Researcher: The target is an acylphosphatase from Actinomycetes, possibly a single domain of it, and the binder is a nanobody.

Target sequence: MTDESDVRGREVRGRDDGDRDDGGRDQGACTEKSQLVIWVTGQVQGVGFRWWVREQASALGLGGSASNLEDGSVEIVLEGTRSDCAEVLAKVQRGGAPGRVESAVHRWGPRTGATTFTVS

Starting nanobody: EVQLVESGGGLVQAGGSLRLSCAASGSISSILAGGWYRQAPGKQRVVVASIYDSGSTDYSNSVKGRFTISRDNAKNTVYLQMNSLKPEDTAVYYCWLYDDDRGFYWGQGTQVTVSS

Predicted structure:
Amino acid sequence: MTDESDVRGREVRGRDDGDRDDGGRDQGACTEKSQLVIWVTGQVQGVGFRWWVREQASALGLGGSASNLEDGSVEIVLEGTRSDCAEVLAKVQRGGAPGRVESAVHRWGPRTGATTFTVS
Amino acid sequence: EVQLVESGGGLVQAGGSLRLSCAASGSISSILAGGWYRQAPGKQRVVVASIYDSGSTDYSNSVKGRFTISRDNAKNTVYLQMNSLKPEDTAVYYCWLYDDDRGFYWGQGTQVTVSS
Repeated sequence: MTDESDVRGREVRGRDDGDRDDGGRDQGACTEKSQLVIWVTGQVQGVGFRWWVREQASALGLGGSASNLEDGSVEIVLEGTRSDCAEVLAKVQRGGAPGRVESAVHRWGPRTGATTFTVS
Repeated sequence: EVQLVESGGGLVQAGGSLRLSCAASGSISSILAGGWYRQAPGKQRVVVASIYDSGSTDYSNSVKGRFTISRDNAKNTVYLQMNSLKPEDTAVYYCWLYDDDRGFYWGQGTQVTVSS
């Protein structure tokens, strides 16, 4: 039952850039819809990882996608409130997903209007 | 600069309770998520509990019904109430927080030892 996923050492990105407080967070930043892109490395293709991400995203009503990339990584795109997107990011980082997440690098940006979540 | 300070660990007999605290010091904007994981000697780290900005929570099956995670946003603090402790709960407990502005922060850990 307990997933043995490693939750520690892959988050160096979350501190360095792009994640700056814009000062308006309480007035709309946390609840205003945004895009979060996550690039996940490890044993994440062919293990049910993208389907698991879809389940997490769908439970929160997030749009976006989870896509296998040619280098073996998975690109996750999430669109929704910053709080809901951060919830999926935290679940990817903390463990419990199928496979083995070795790193997850993320970047915030403006939403593009995705309303459904697709896997490819 | 933000630092996480865990407290509340220690030695307790089986069946007892402890409350862990994880307080963020320094400038923090808004905690969007937080949680705890634990690591016993020679074992991999495992998830214990998480809490999100929505107020939703998750727990590993081994602690459901015994542990409760909560937060106090005014104090930038996440808590883990641990009841009905068992020797199998012995581990170093680490907190983590995700800040809206600065991303993830990881605590240094606090020892919890449950004796039979």

Where is the site?

Modeller: Mainly on the target's helix from Arg82 to Arg94, plus its strand residues His106 and Trp108. All structures and binding effects here are predictions, not experimental findings. Numbering runs sequentially along each chain, without an antibody scheme.

Researcher: What does D58T, in the nanobody's CDR2 loop, do?

Modeller: It ranks far lower than the starting design, our baseline. Asp58 forms a salt bridge with the target's Arg94, which neutral threonine cannot do. No reliable pose emerges, so blaming the lost charge is an inference.

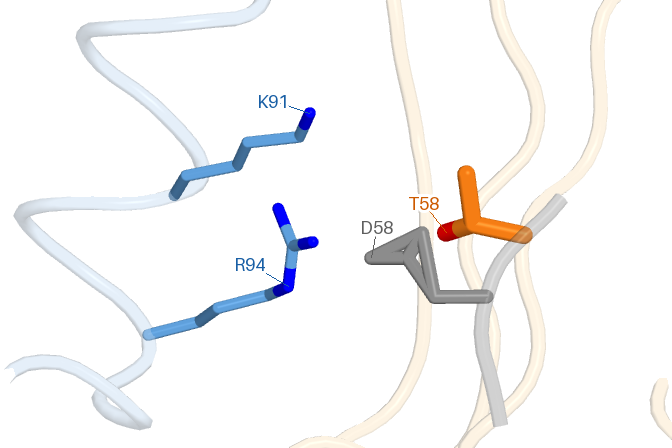
D58T near target Lys91 and Arg94, with the old side chain gray, the new one orange and target residues blue. The close-ups each come from a single predicted structure, whose polar contacts are dashed; the text counts only contacts that most of the models share.

Researcher: And S30A/D58N/D101E, one mutation in each CDR?

Modeller: It is predicted to bind far worse, with no dependable pose. Ser30 and Asp101 only graze the target. Asparagine keeps Asp58's shape without its charge, again suggesting the salt bridge matters, though this variant cannot isolate it.

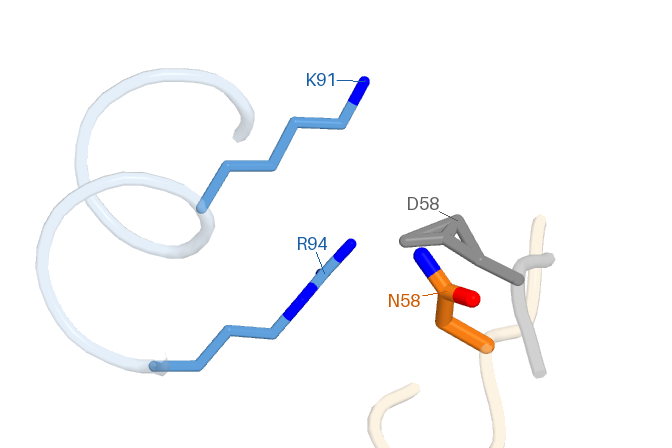
D58N beside target Lys91 and Arg94.

Researcher: What about F104W in CDR3?

Modeller: It ranks higher and becomes the baseline. Both rings rest against target Leu89, Ala90 and Gln93, but the larger indole may cover that patch more fully. The pose shifts, and framework Asn61 leaves target Met1.

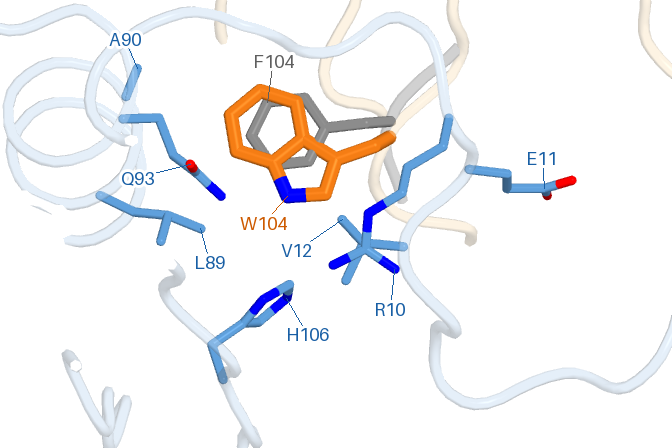
F104W with target residues including Leu89, Ala90 and Gln93.

Researcher: How does Y52S/D53S/R102L fare?

Modeller: Far below the baseline, and its placement is uncertain. In CDR2, Tyr52 lies against target Glu87 and Lys91, while Asp53 hydrogen-bonds to target Ser83. Serines may be too short to replace them. CDR3's Arg102 has no lasting contact.

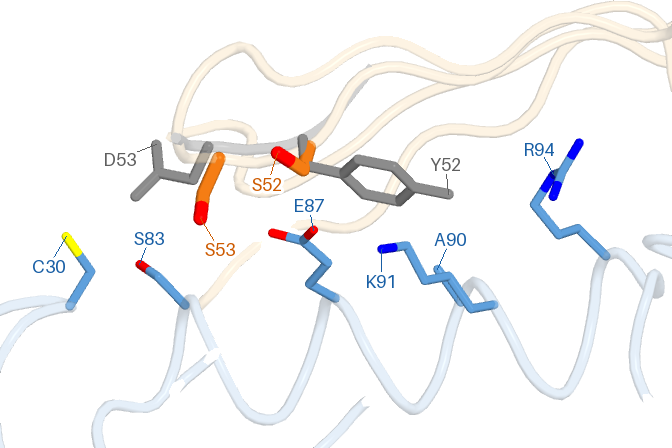
Y52S/D53S laid onto the earlier pose, near target Ser83, Glu87 and Lys91.

Researcher: And Y98L in CDR3?

Modeller: It is predicted to weaken binding greatly, leaving no trustworthy pose. Tyr98 nestles against target Ala86, Leu89 and His106 and hydrogen-bonds to His106 and Trp108. Leucine is hydrophobic but offers neither the ring nor the hydroxyl.

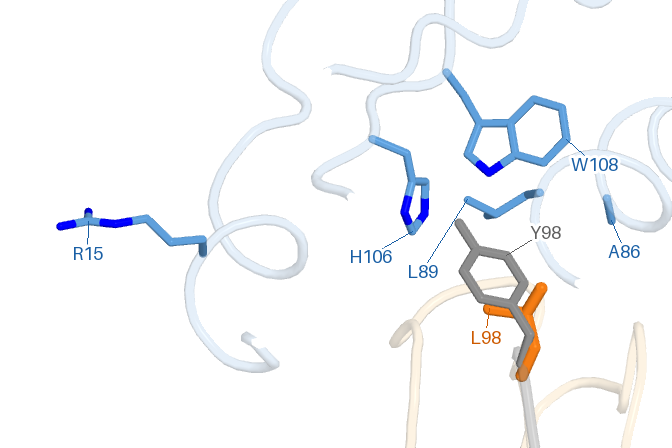
Y98L near target Ala86, Leu89, His106 and Trp108.

Researcher: What happens with S50T/S56P/D101P?

Modeller: It ranks far worse and cannot be placed reliably. In the baseline, CDR2's Ser50 hydrogen-bonds to target Arg94, Ser56 brushes target Glu87, and Asp101 has no stable partner. Threonine might disturb that bond, or the prolines might distort the loops.

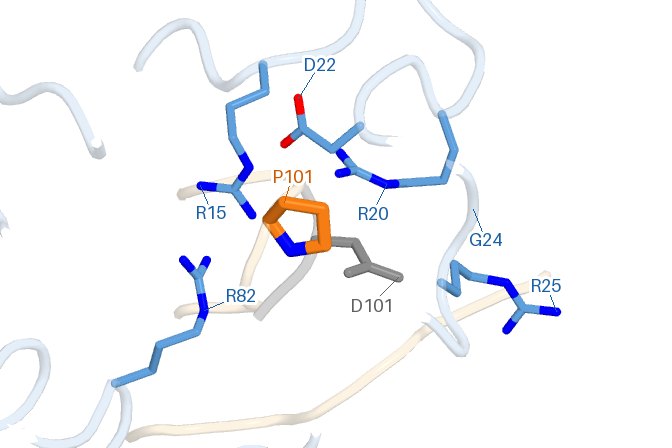
D101P laid onto the earlier pose, near target Arg20, Arg25 and Arg82.

Researcher: And L32Y/S50G/R102F?

Modeller: This scores far below the baseline, without a convincing pose. CDR1's Leu32 fits against target Arg82 and Ala86, where tyrosine may be too bulky, and glycine removes Ser50's hydroxyl. The mutations' effects cannot be separated.

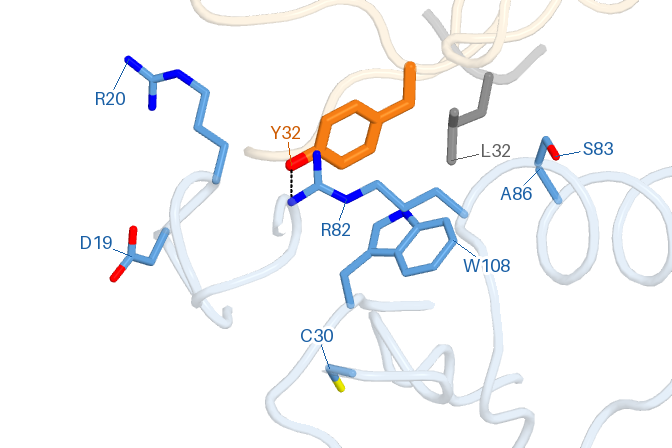
L32Y near target Arg82, Ser83 and Ala86.

Researcher: What about D53H/R102K/W104L?

Modeller: It is predicted to bind much worse, and its pose is unresolved. Leucine offers less surface than Trp104 to the patch around target Ala90, while histidine replaces the partner of target Ser83. Either could contribute.

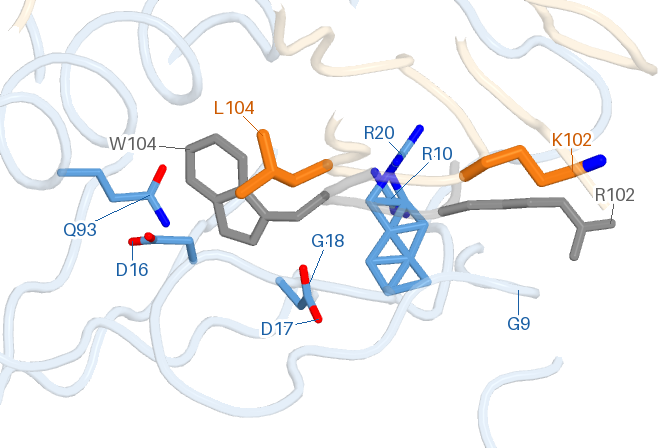
R102K/W104L with target residues including Arg10, Asp16 and Gln93.

Researcher: And Y52D by itself?

Modeller: It ranks much lower, with no reliable pose. Aspartate removes the ring lying along target Glu87 and Lys91, and its charge might also repel that glutamate.

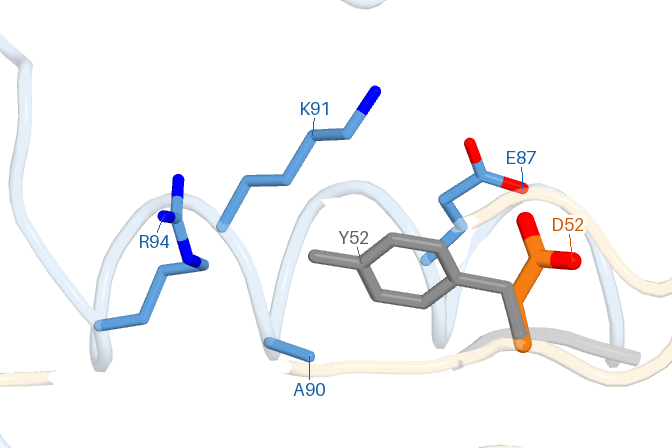
Y52D laid onto the earlier pose, near target Glu87 and Lys91.

Researcher: How does S29V/S50N/D101E compare?

Modeller: It ranks lower. Asn50 loses serine's hydrogen bond to target Arg94, a plausible cause, although framework Tyr37 meets that arginine in the shifted pose. Binder positions 29 and 101 make no persistent contact before or after.

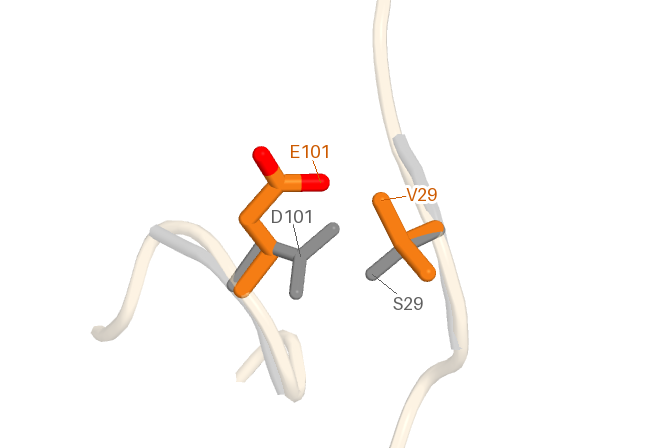
S29V/D101E, with the old binder laid onto the new pose and no target residue close enough to draw.

Researcher: And D101N alone?

Modeller: It ranks about level, so the baseline stays. The pose shifts, and where aspartate has no regular partner, asparagine only skims target Asp16 and Arg20.

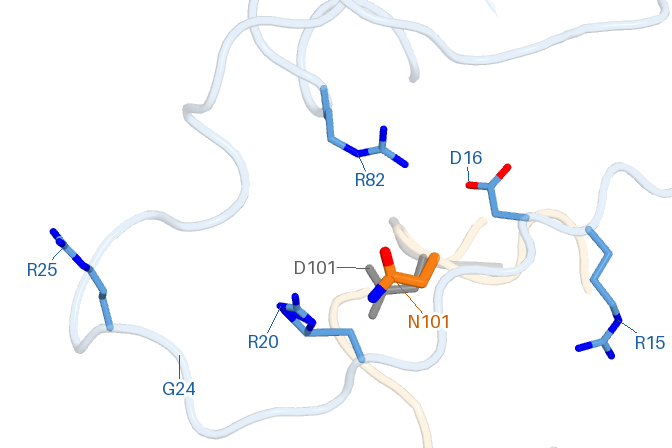
D101N near target Asp16, Arg20 and Arg82.

Researcher: What does D53Y do?

Modeller: It is predicted to strengthen binding and joins F104W in the baseline. The hydrogen bond to target Ser83 goes, but in a shifted pose the ring lies against both Ser83 and Cys30. Broader packing probably outweighs the lost bond.

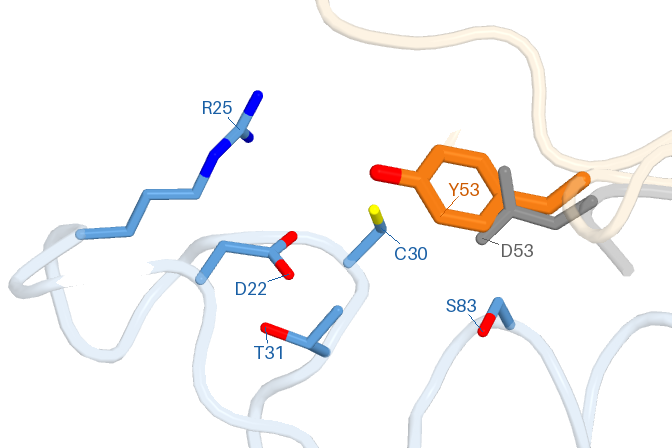
D53Y near target Cys30 and Ser83.

Researcher: And D99I/D101N/Y105R, all in CDR3?

Modeller: It scores above the baseline, and all three are carried forward. As the pose moves, Asn101 gains a hydrogen bond to target Arg82, while the binder's Asp100 loses its backbone bond to it. Binder positions 99 and 105 still lack lasting contacts. No single mutation can take the credit.

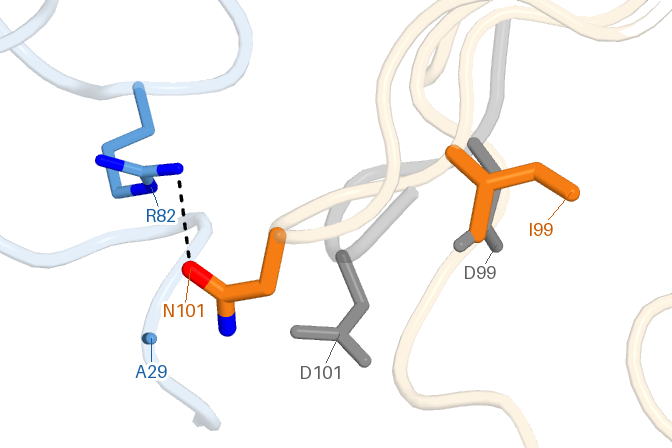
D99I/D101N with target Ala29 and Arg82.

Researcher: What about Y52R/D100W/W104V?

Modeller: It ranks far worse, with no credible pose. It removes two aromatic rings that lie on the target helix, plus Asp100's salt bridge to target Arg82. Any of these losses could matter.

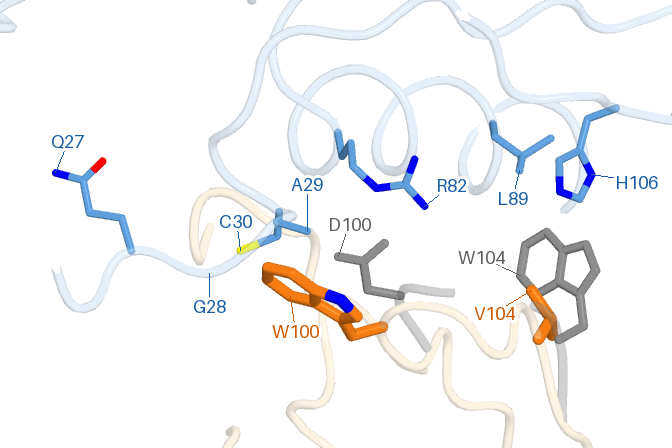
D100W/W104V laid onto the earlier pose, near target Arg82 and Leu89.

Researcher: And Y98W?

Modeller: It is predicted to bind far worse. Tryptophan touches target Ala86, Leu89, His106 and Trp108 but loses tyrosine's hydrogen bonds. The pose shifts, parting the binder's Trp96 from target Ala90 and Trp104 from target Leu89. Tyr52 now reaches Ala90 and Ser56 hydrogen-bonds to target Glu87, apparently without compensating. Together with Y98L, this suggests tyrosine's hydroxyl and fit matter.

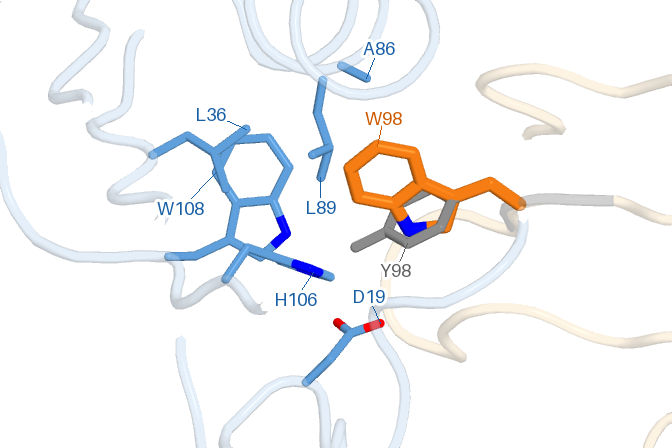
Y98W near target His106 and Trp108, with the old binder laid onto the new pose.

Researcher: How does Y52R do alone?

Modeller: It scores far below the baseline, and its placement is unclear. Arginine could in principle pair with target Glu87, but apparently cannot replace tyrosine's packing there and on Lys91.

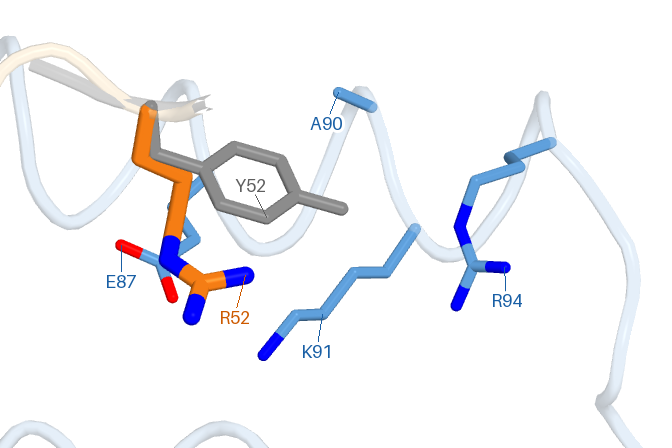
Y52R laid onto the earlier pose, near target Glu87, Lys91 and Arg94.

Researcher: And Y52A?

Modeller: It is predicted to weaken binding sharply, again without a dependable pose. Acidic, basic and small neutral replacements all fare badly, pointing to the missing tyrosine ring as the shared cause.

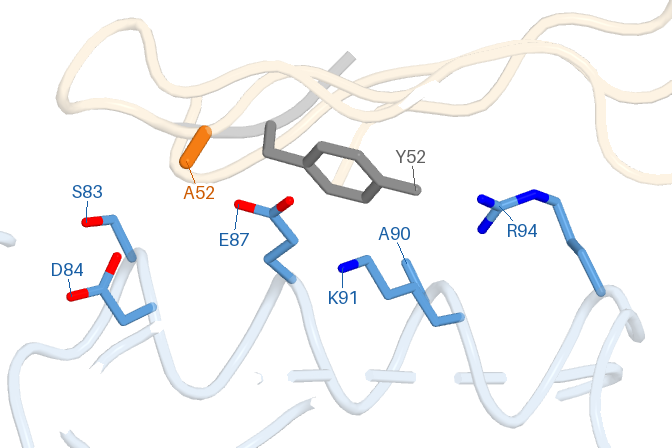
Y52A near target Glu87, Ala90 and Lys91.

Researcher: What about N101E?

Modeller: It ranks about the same and is not kept. In a shifted pose, the hydrogen bond to target Arg82 gives way to glancing contacts with Ala29 and Arg82, suggesting that bond is dispensable.

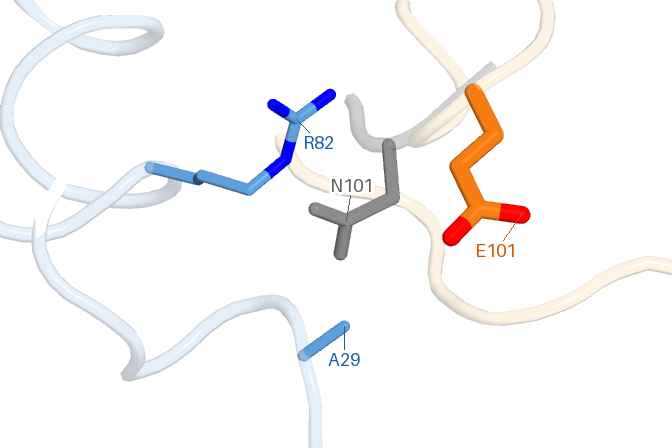
N101E beside target Ala29 and Arg82.

Researcher: Which design is best overall?

Modeller: D53Y/D99I/D101N/F104W/Y105R, which ranks far higher than the start and has a confidently predicted interface.

Its sequence: EVQLVESGGGLVQAGGSLRLSCAASGSISSILAGGWYRQAPGKQRVVVASIYYSGSTDYSNSVKGRFTISRDNAKNTVYLQMNSLKPEDTAVYYCWLYIDNRGWRWGQGTQVTVSS

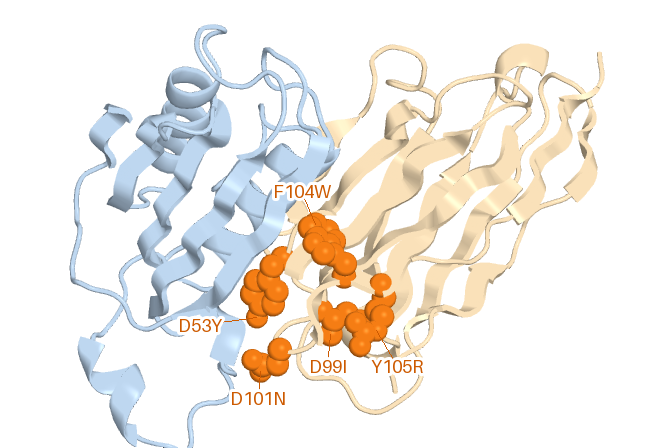
The final complex, with the target pale blue, the binder pale orange and side chains that differ from the start as orange spheres.

Researcher: So what does this target want from a binder?

Modeller: The predictions favor aromatic packing along its helix: the binder's Tyr52 on target Glu87 and Lys91, Tyr53 on Ser83 and nearby Cys30, and Trp104 on Leu89, Ala90 and Gln93. They also favor tyrosine at binder position 98, hydrogen-bonding to target His106 and Trp108.

The binder's Leu32, Val47 and Trp96 add packing, and its Asp100 pairs with target Arg82, though no variant isolates their contributions. Asp58 looks worth keeping, even though its starting salt bridge is not among the final contacts, and so, more tentatively, does Ser50. Position 101 tolerates aspartate, asparagine or glutamate.

The predictions argue against small or charged residues at 52, leucine or tryptophan at 98, and neutralizing 58. Loop prolines and smaller aliphatic residues at 104 also look unfavorable, but appear only alongside other mutations.